Researcher: The site on this bacterial Rrf2 family transcriptional regulator mixes oily helical surfaces with charged side chains, so a binder has to cover nonpolar groups without stranding polar ones away from water.

The target sequence is: MSLMQIPRKIEYALRAMIYLADRPAGVARGTEIARHEQIPKYYLEKVIRDLMRRGLVQARRGPGGGYQLARAAAQITFRDIIEAVEGPITLNICTDGSSSCALQPTCRMYRVWEKGQRVLLEVFSDTSLSEIASTKIPGSPLTGDTARSESVGKQ

The starting minibinder, 68 residues long, is: MSFEERIVLFFLEKLARRFAEAGFSRGEIEALADAIQERYAGIFSRSLPRRQRRRLRRRFRRFLRRLQ

Predicted starting complex, target first:
């Protein structure tokens, strides 16, 4: 599928969005984002196009131009980002299933799954980009996990 | 911790709290978390090495014990 040819599409979208959210100037060129976040340039272009189409990123014209968030990071949800690059979230586990699906309505695990999917969607819908960005800041590659983990080698 | 590991752990912990509030048992929360990671690989990237997945699982189980 052409939309799935980007192997880390959601990850790249999150890295790009977090980078834009953390910039003091609020604007960055595509080449800067690609270099800093180590995203292949042509993948980044596709991801940004999707983000712009959904009103999450906008272009700033002119010699100092680039990309910026179209809305405040607190007003952008994880669900917004996922749906921009992947389309609507499918929560139905058995939509492709025949009668042989292990998750039947009378099964105890089916009820656990159905309720669990509702909780999942709620979490995705009420988790903001600003909240996601704060997980990166405490664990910065330069000072957090890098200092504890990379000095020993394996993580 | 890698960027992917931090994002996965962040969401798993947030989900676990919400699942606990909804009355799910620890075992049910573990099963849901495993299935969510498997099913929504495109959201969390399935490129994580097996070793890192085991580390995440251990950290998550420790978190669940503290959460009660």
């Amino acid at each position: 599928m052409s939309l799935m040819q980007i192997p880390r599409k959601i990850e790249y979208a999150l890295r790009a969005m977090i980078y834009l959210a953390d910039r003091p100037a609020g604007v960055a060129r595509g080449t800067e984002i690609a270099r800093h976040e180590q995203i292949p340039k042509y993948y980044l272009e596709k991801v940004i196009r999707d983000l712009m189409r959904r009103g999450l990123v906008q272009a700033r014209r002119g010699p100092g131009g680039g990309y910026q968030l179209a809305r405040a990071a607190a007003q952008i949800t994880f669900r917004d980002i996922i749906e921009a690059v992947e389309g609507p979230i499918t929560l139905n586990i058995c939509t492709d299933g025949s009668s042989s699906c292990a998750l039947q309505p009378t099964c105890r695990m089916y009820r656990v799954w159905e309720k669990g999917q509702r909780v999942l969607l709620e979490v995705f819908s009420d988790t903001s980009l600003s909240e996601i960005a704060s997980t990166k800041i405490p664990g910065s590659p330069l000072t957090g996990d890098t200092a504890r983990s990379e000095s020993v080698g394996k993580q | 911790m890698s960027f992917e590991e931090r994002i996965v752990l962040f969401f798993l912990e947030k989900l676990a709290r919400r699942f606990a509030e909804a009355g799910f048992s620890r075992g049910e929360i573990e099963a849901l978390a495993d299935a969510i990671q498997e099913r929504y690989a495109g959201i969390f990237s399935r490129s994580l090495p097996r070793r890192q997945r085991r580390r995440l699982r251990r950290r998550f189980r420790r978190f669940l014990r503290r959460l009660q």

Modeller: The binder meets the site with its first two helices and the loop between them. Every structure and outcome here is a computed prediction, with no experiment to confirm it.

Researcher: Does the A41F edit enhance binding to the target?

Modeller: Yes, predicted binding is enhanced. A41, in the binder's second helix, has no steady contact, whereas phenylalanine reaches target F78 and F124. The ring plausibly covers an aromatic patch that a methyl group leaves open. The binder also repositions: its Y40 gains target I82, and its I43 leaves target I10, F78 and I82 for P7. This variant becomes the baseline.

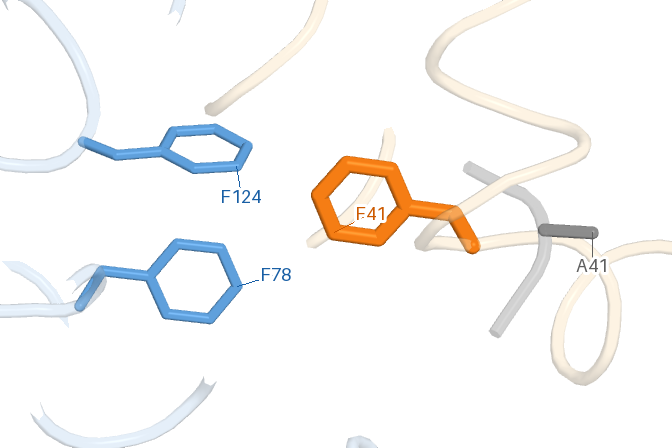
A41F beside target F78 and F124, with the old side chain gray, the new one orange and target residues blue. These views use one predicted model apiece and draw its polar contacts as dashes; only those that persist from model to model count as bonds in the text.

Researcher: Does E28D weaken or strengthen the binder's grip?

Modeller: Neither, the predicted grip is essentially unchanged. Aspartate is one carbon shorter, but at this second-helix position it still forms a salt bridge with target R108 and rests against V112. The baseline keeps E28.

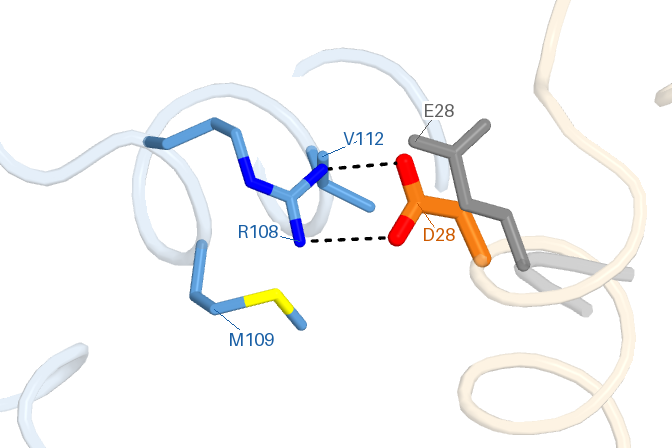
E28D with target R108, M109 and V112.

Researcher: Is I43R neutral as far as binding goes?

Modeller: Yes, it is predicted to be neutral. Binder I43, in the second helix, lies against target P7 and R8. Arginine gives up that packing and puts a positive charge near R8. Water may screen the repulsion, but the edit is not kept.

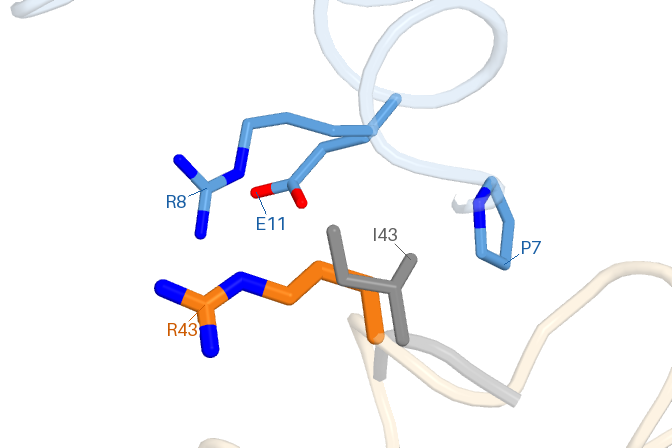
I43R with target P7, R8 and E11.

Researcher: True or false: the R18K variant and the baseline bind about equally?

Modeller: True, as modelled. Lysine at this first-helix position preserves the packing against target V123 but loses the salt bridge to D126. Binder E28 also loses its bridge to target R108, so neither pairing seems essential. R18 stays.

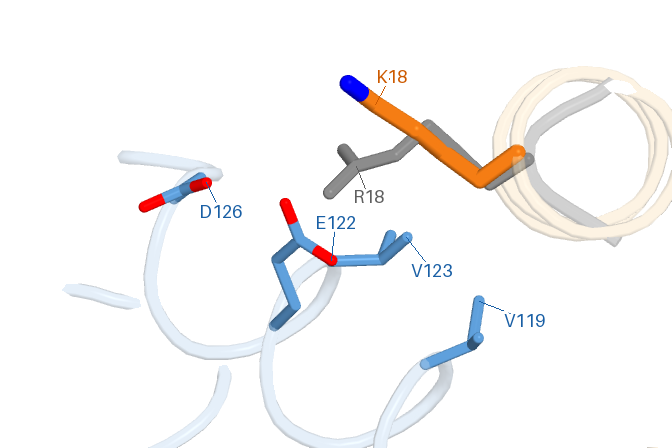
R18K with target V119, E122, V123 and D126.

Researcher: Compared with the baseline, does Y40P improve binding?

Modeller: No, predicted binding declines sharply. Binder Y40 nestles against target I82, I89 and F124 and hydrogen-bonds to the backbone of T90. Proline holds none of these contacts and, lacking a backbone NH, may also distort the second helix. The binder shifts, and its F11 loses target I132. The edit is dropped.

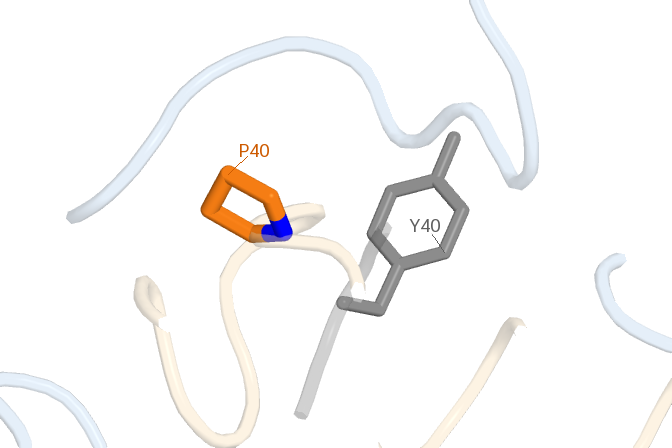
Y40P with the old binder laid onto the new pose and no target residue close enough to draw.

Researcher: How would binding shift if the binder took on R6K?

Modeller: It is not expected to shift. R6, in the first helix, hydrogen-bonds to the backbone of target T135. Lysine leans on target I137 instead, while binder F3 loses target K136. The exchange appears roughly even, and R6 remains.

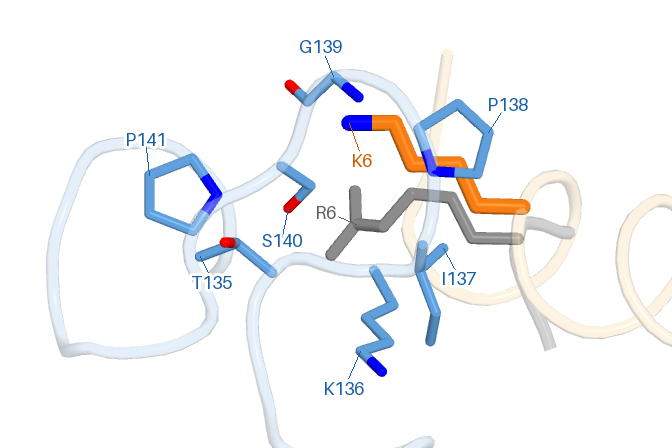
R6K with the target stretch from T135 to P141.

Researcher: Is binding enhanced in the S47E variant?

Modeller: No, computed binding is essentially unaltered. S47, in the second helix, only grazes target R8, while glutamate forms a salt bridge with it. Elsewhere, binder A31 gains target W113 and binder E28 loses its bridge to target R108. A new ion pair often only just repays the cost of shedding water, which may apply here. S47 stays.

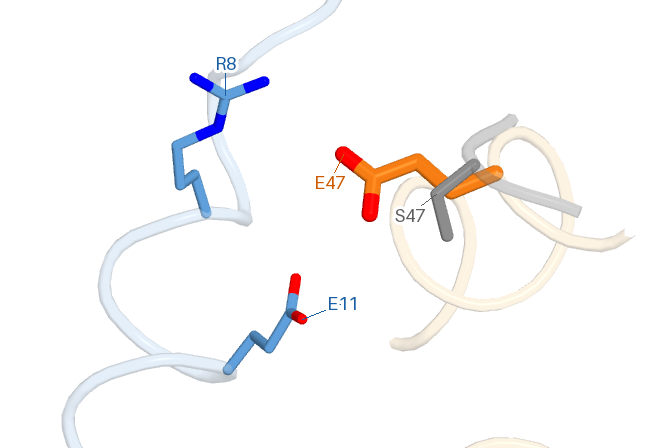
S47E with target R8 and E11.

Researcher: Does F41Y strengthen the hold on the target or weaken it?

Modeller: It weakens the predicted hold. Binder F41 sits against target F78 and F124, but tyrosine leaves them and merely brushes Q5. The binder moves, and its Y40 loses target I82. The added hydroxyl probably fits poorly in this nonpolar patch, whether through bulk or its need for a hydrogen-bond partner. The baseline keeps F41.

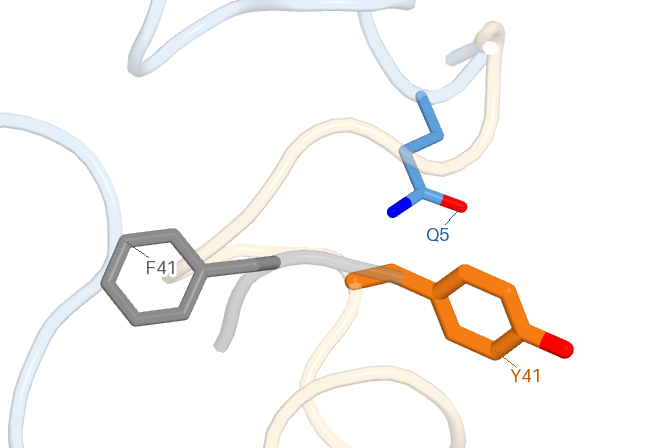
F41Y with target Q5, the old binder laid onto the new pose.

Researcher: Is I43V a neutral edit?

Modeller: Yes, neutral in the prediction. The smaller valine still touches target R8 but no longer reaches P7. As with arginine, this suggests that isoleucine's packing there contributes little. The baseline is unchanged.

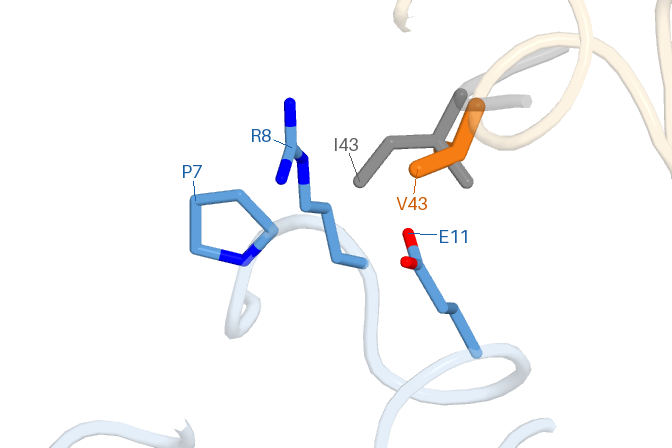
I43V with target P7, R8 and E11.

Researcher: Suppose I claim that the A22E variant binds about as well as the baseline. True or false?

Modeller: True, they are predicted to bind about equally. Binder A22, in the first helix, makes a backbone hydrogen bond to target K115. Glutamate keeps it, packs against target K115 and V119, and forms salt bridges with K115 and R118. However, binder R18 and E28 lose their bridges to target D126 and R108, which may cancel the gain. A22 is retained.

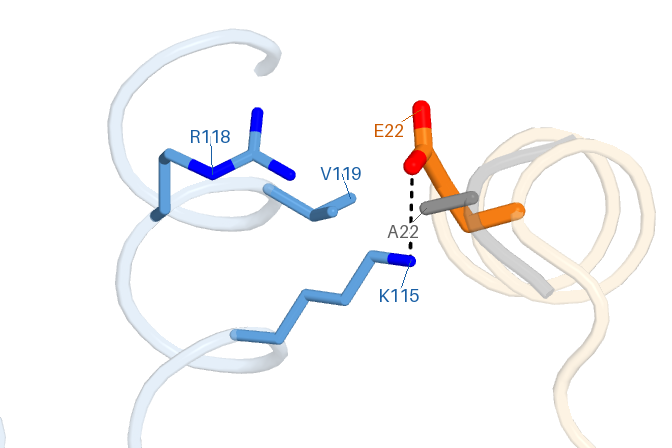
A22E with target K115, R118 and V119.

Researcher: Does the Y40T variant improve on the baseline's binding?

Modeller: No, modelled binding declines. Threonine touches target L120 and F124, but lacks tyrosine's contacts with I82 and I89 and its hydrogen bond to T90, and the binder settles differently. A short side chain seems unable to span the surface that the ring covers. Y40 stays.

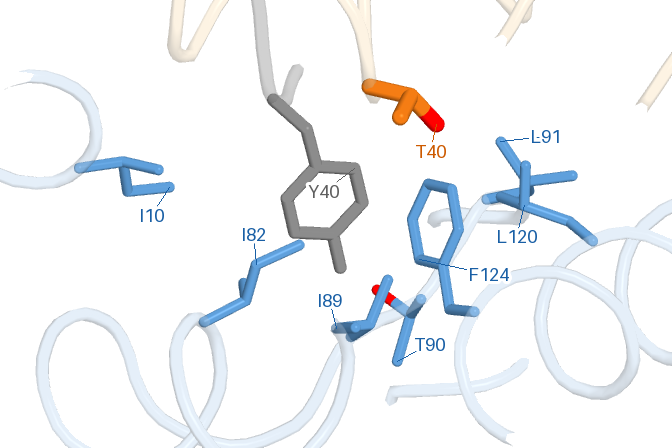
Y40T with target I10, I82, I89, T90, L91, L120 and F124.

Researcher: What would happen to binding with Y40F?

Modeller: It would probably not shift, according to the prediction. Phenylalanine loses target I82 and the hydrogen bond to T90, but keeps I89 and F124 and adds L120. Set beside proline and threonine, this suggests that the ring matters more than the hydroxyl at binder position 40. The baseline keeps tyrosine.

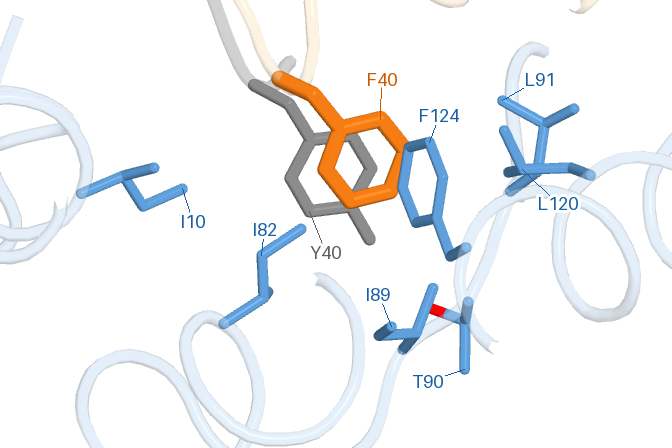
Y40F with target I10, I82, I89, T90, L91, L120 and F124.

Researcher: Does L32D enhance binding?

Modeller: No, predicted binding is greatly diminished. L32, in the second helix, fits against target V112, W113 and G116, whereas aspartate retains only V112. The binder shifts, and its K14 loses the hydrogen bond to target T127. Leucine likely fills the space left by the target's glycine, where a carboxylate would be costly to bury. The edit is discarded.

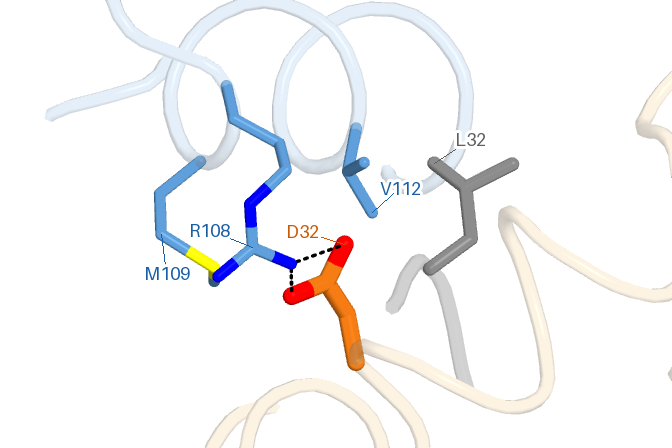
L32D with target R108, M109 and V112, the old binder laid onto the new pose.

Researcher: Does R18T loosen or tighten the grip?

Modeller: It loosens the computed grip. Threonine lies against target V119 and V123 but lacks arginine's salt bridge to D126. Lysine also loses that bridge without penalty, so the contacts alone do not explain the decline. Length, positive charge or threonine's poorer fit in a helix may matter. R18 is retained.

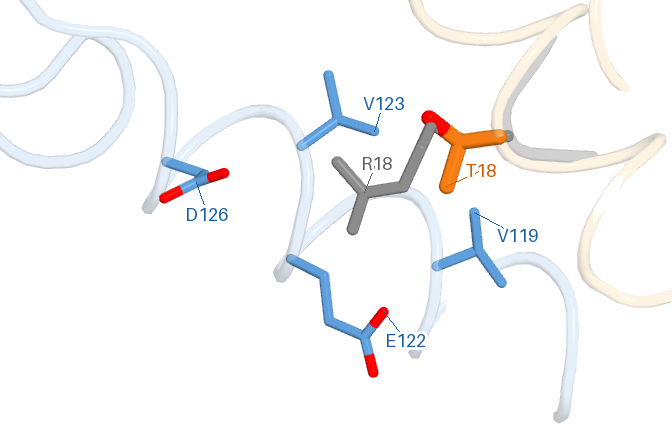
R18T with target V119, E122, V123 and D126.

Researcher: Is I43P neutral for binding?

Modeller: No, it is predicted to be beneficial. Proline keeps the contact with target R8 and loses P7, just as valine does, so the contacts do not account for the gain. Its constrained backbone might favorably shape this part of the second helix. I43P joins A41F in the baseline.

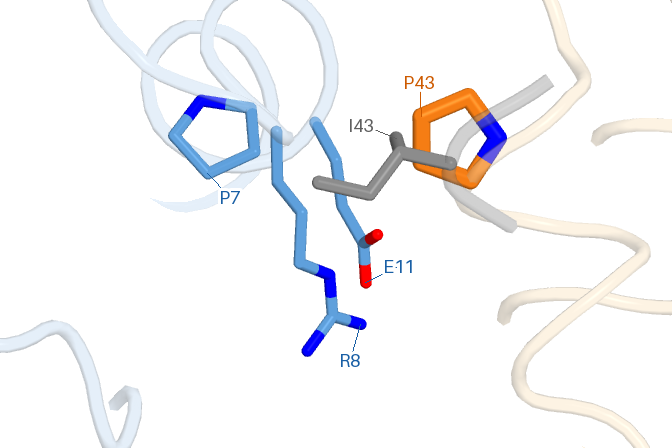
I43P with target P7, R8 and E11.

Researcher: True or false: the F44Y variant and this baseline bind about equally?

Modeller: False, the variant is predicted to bind worse. F44, in the second helix, rests against target I10, E11 and L14. Tyrosine keeps E11 and L14 but loses I10, and binder P43 parts from target R8. Binder R39 gains a hydrogen bond to the backbone of target T90, apparently without making up the difference. The hydroxyl may keep the ring from seating as well, and F44 stays.

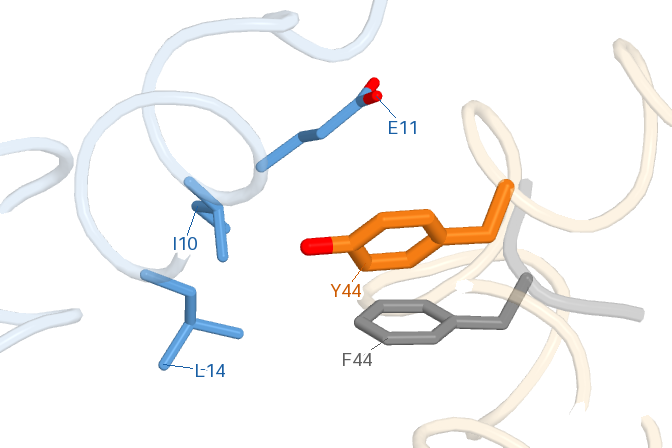
F44Y with target I10, E11 and L14.

Researcher: Which design comes out best overall?

Modeller: The one carrying A41F and I43P. It is predicted to bind better than the starting design, and its interface is modelled with confidence.

Its sequence is: MSFEERIVLFFLEKLARRFAEAGFSRGEIEALADAIQERYFGPFSRSLPRRQRRRLRRRFRRFLRRLQ

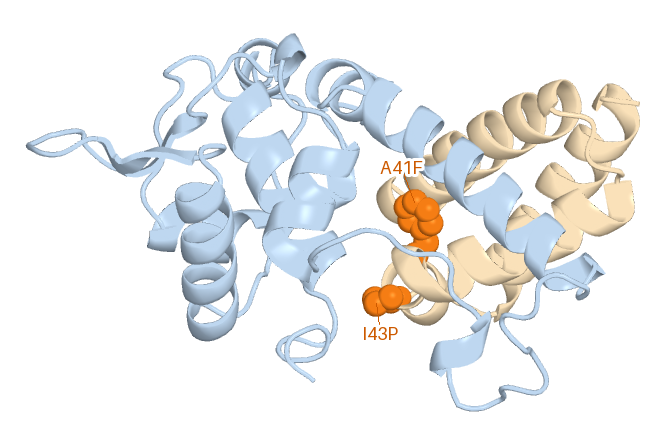
The whole final complex, with the target pale blue, the binder pale orange and the side chains from A41F and I43P as orange spheres.

Researcher: What does this target want from a binder?

Modeller: The predictions favor a largely nonpolar face on the binder's second helix. That means leucine at 32 against target V112, W113 and G116, and tyrosine or phenylalanine at 40 against target I89 and F124. It also means phenylalanine at 41 against target F78 and F124, and at 44 against target I10, E11 and L14. Proline is favored at binder position 43, for uncertain reasons, and a long, positive side chain at 18. Binder F10, F11, L15 and F19 extend the modelled packing along the first helix, though no variant tests them.

The predictions argue against aspartate at binder position 32, losing the ring at 40, adding a hydroxyl to the ring at 41 or 44, and threonine at 18. Extra salt bridges from binder positions 22 and 47 bring no predicted gain, so well-fitted nonpolar side chains look like the better place to start.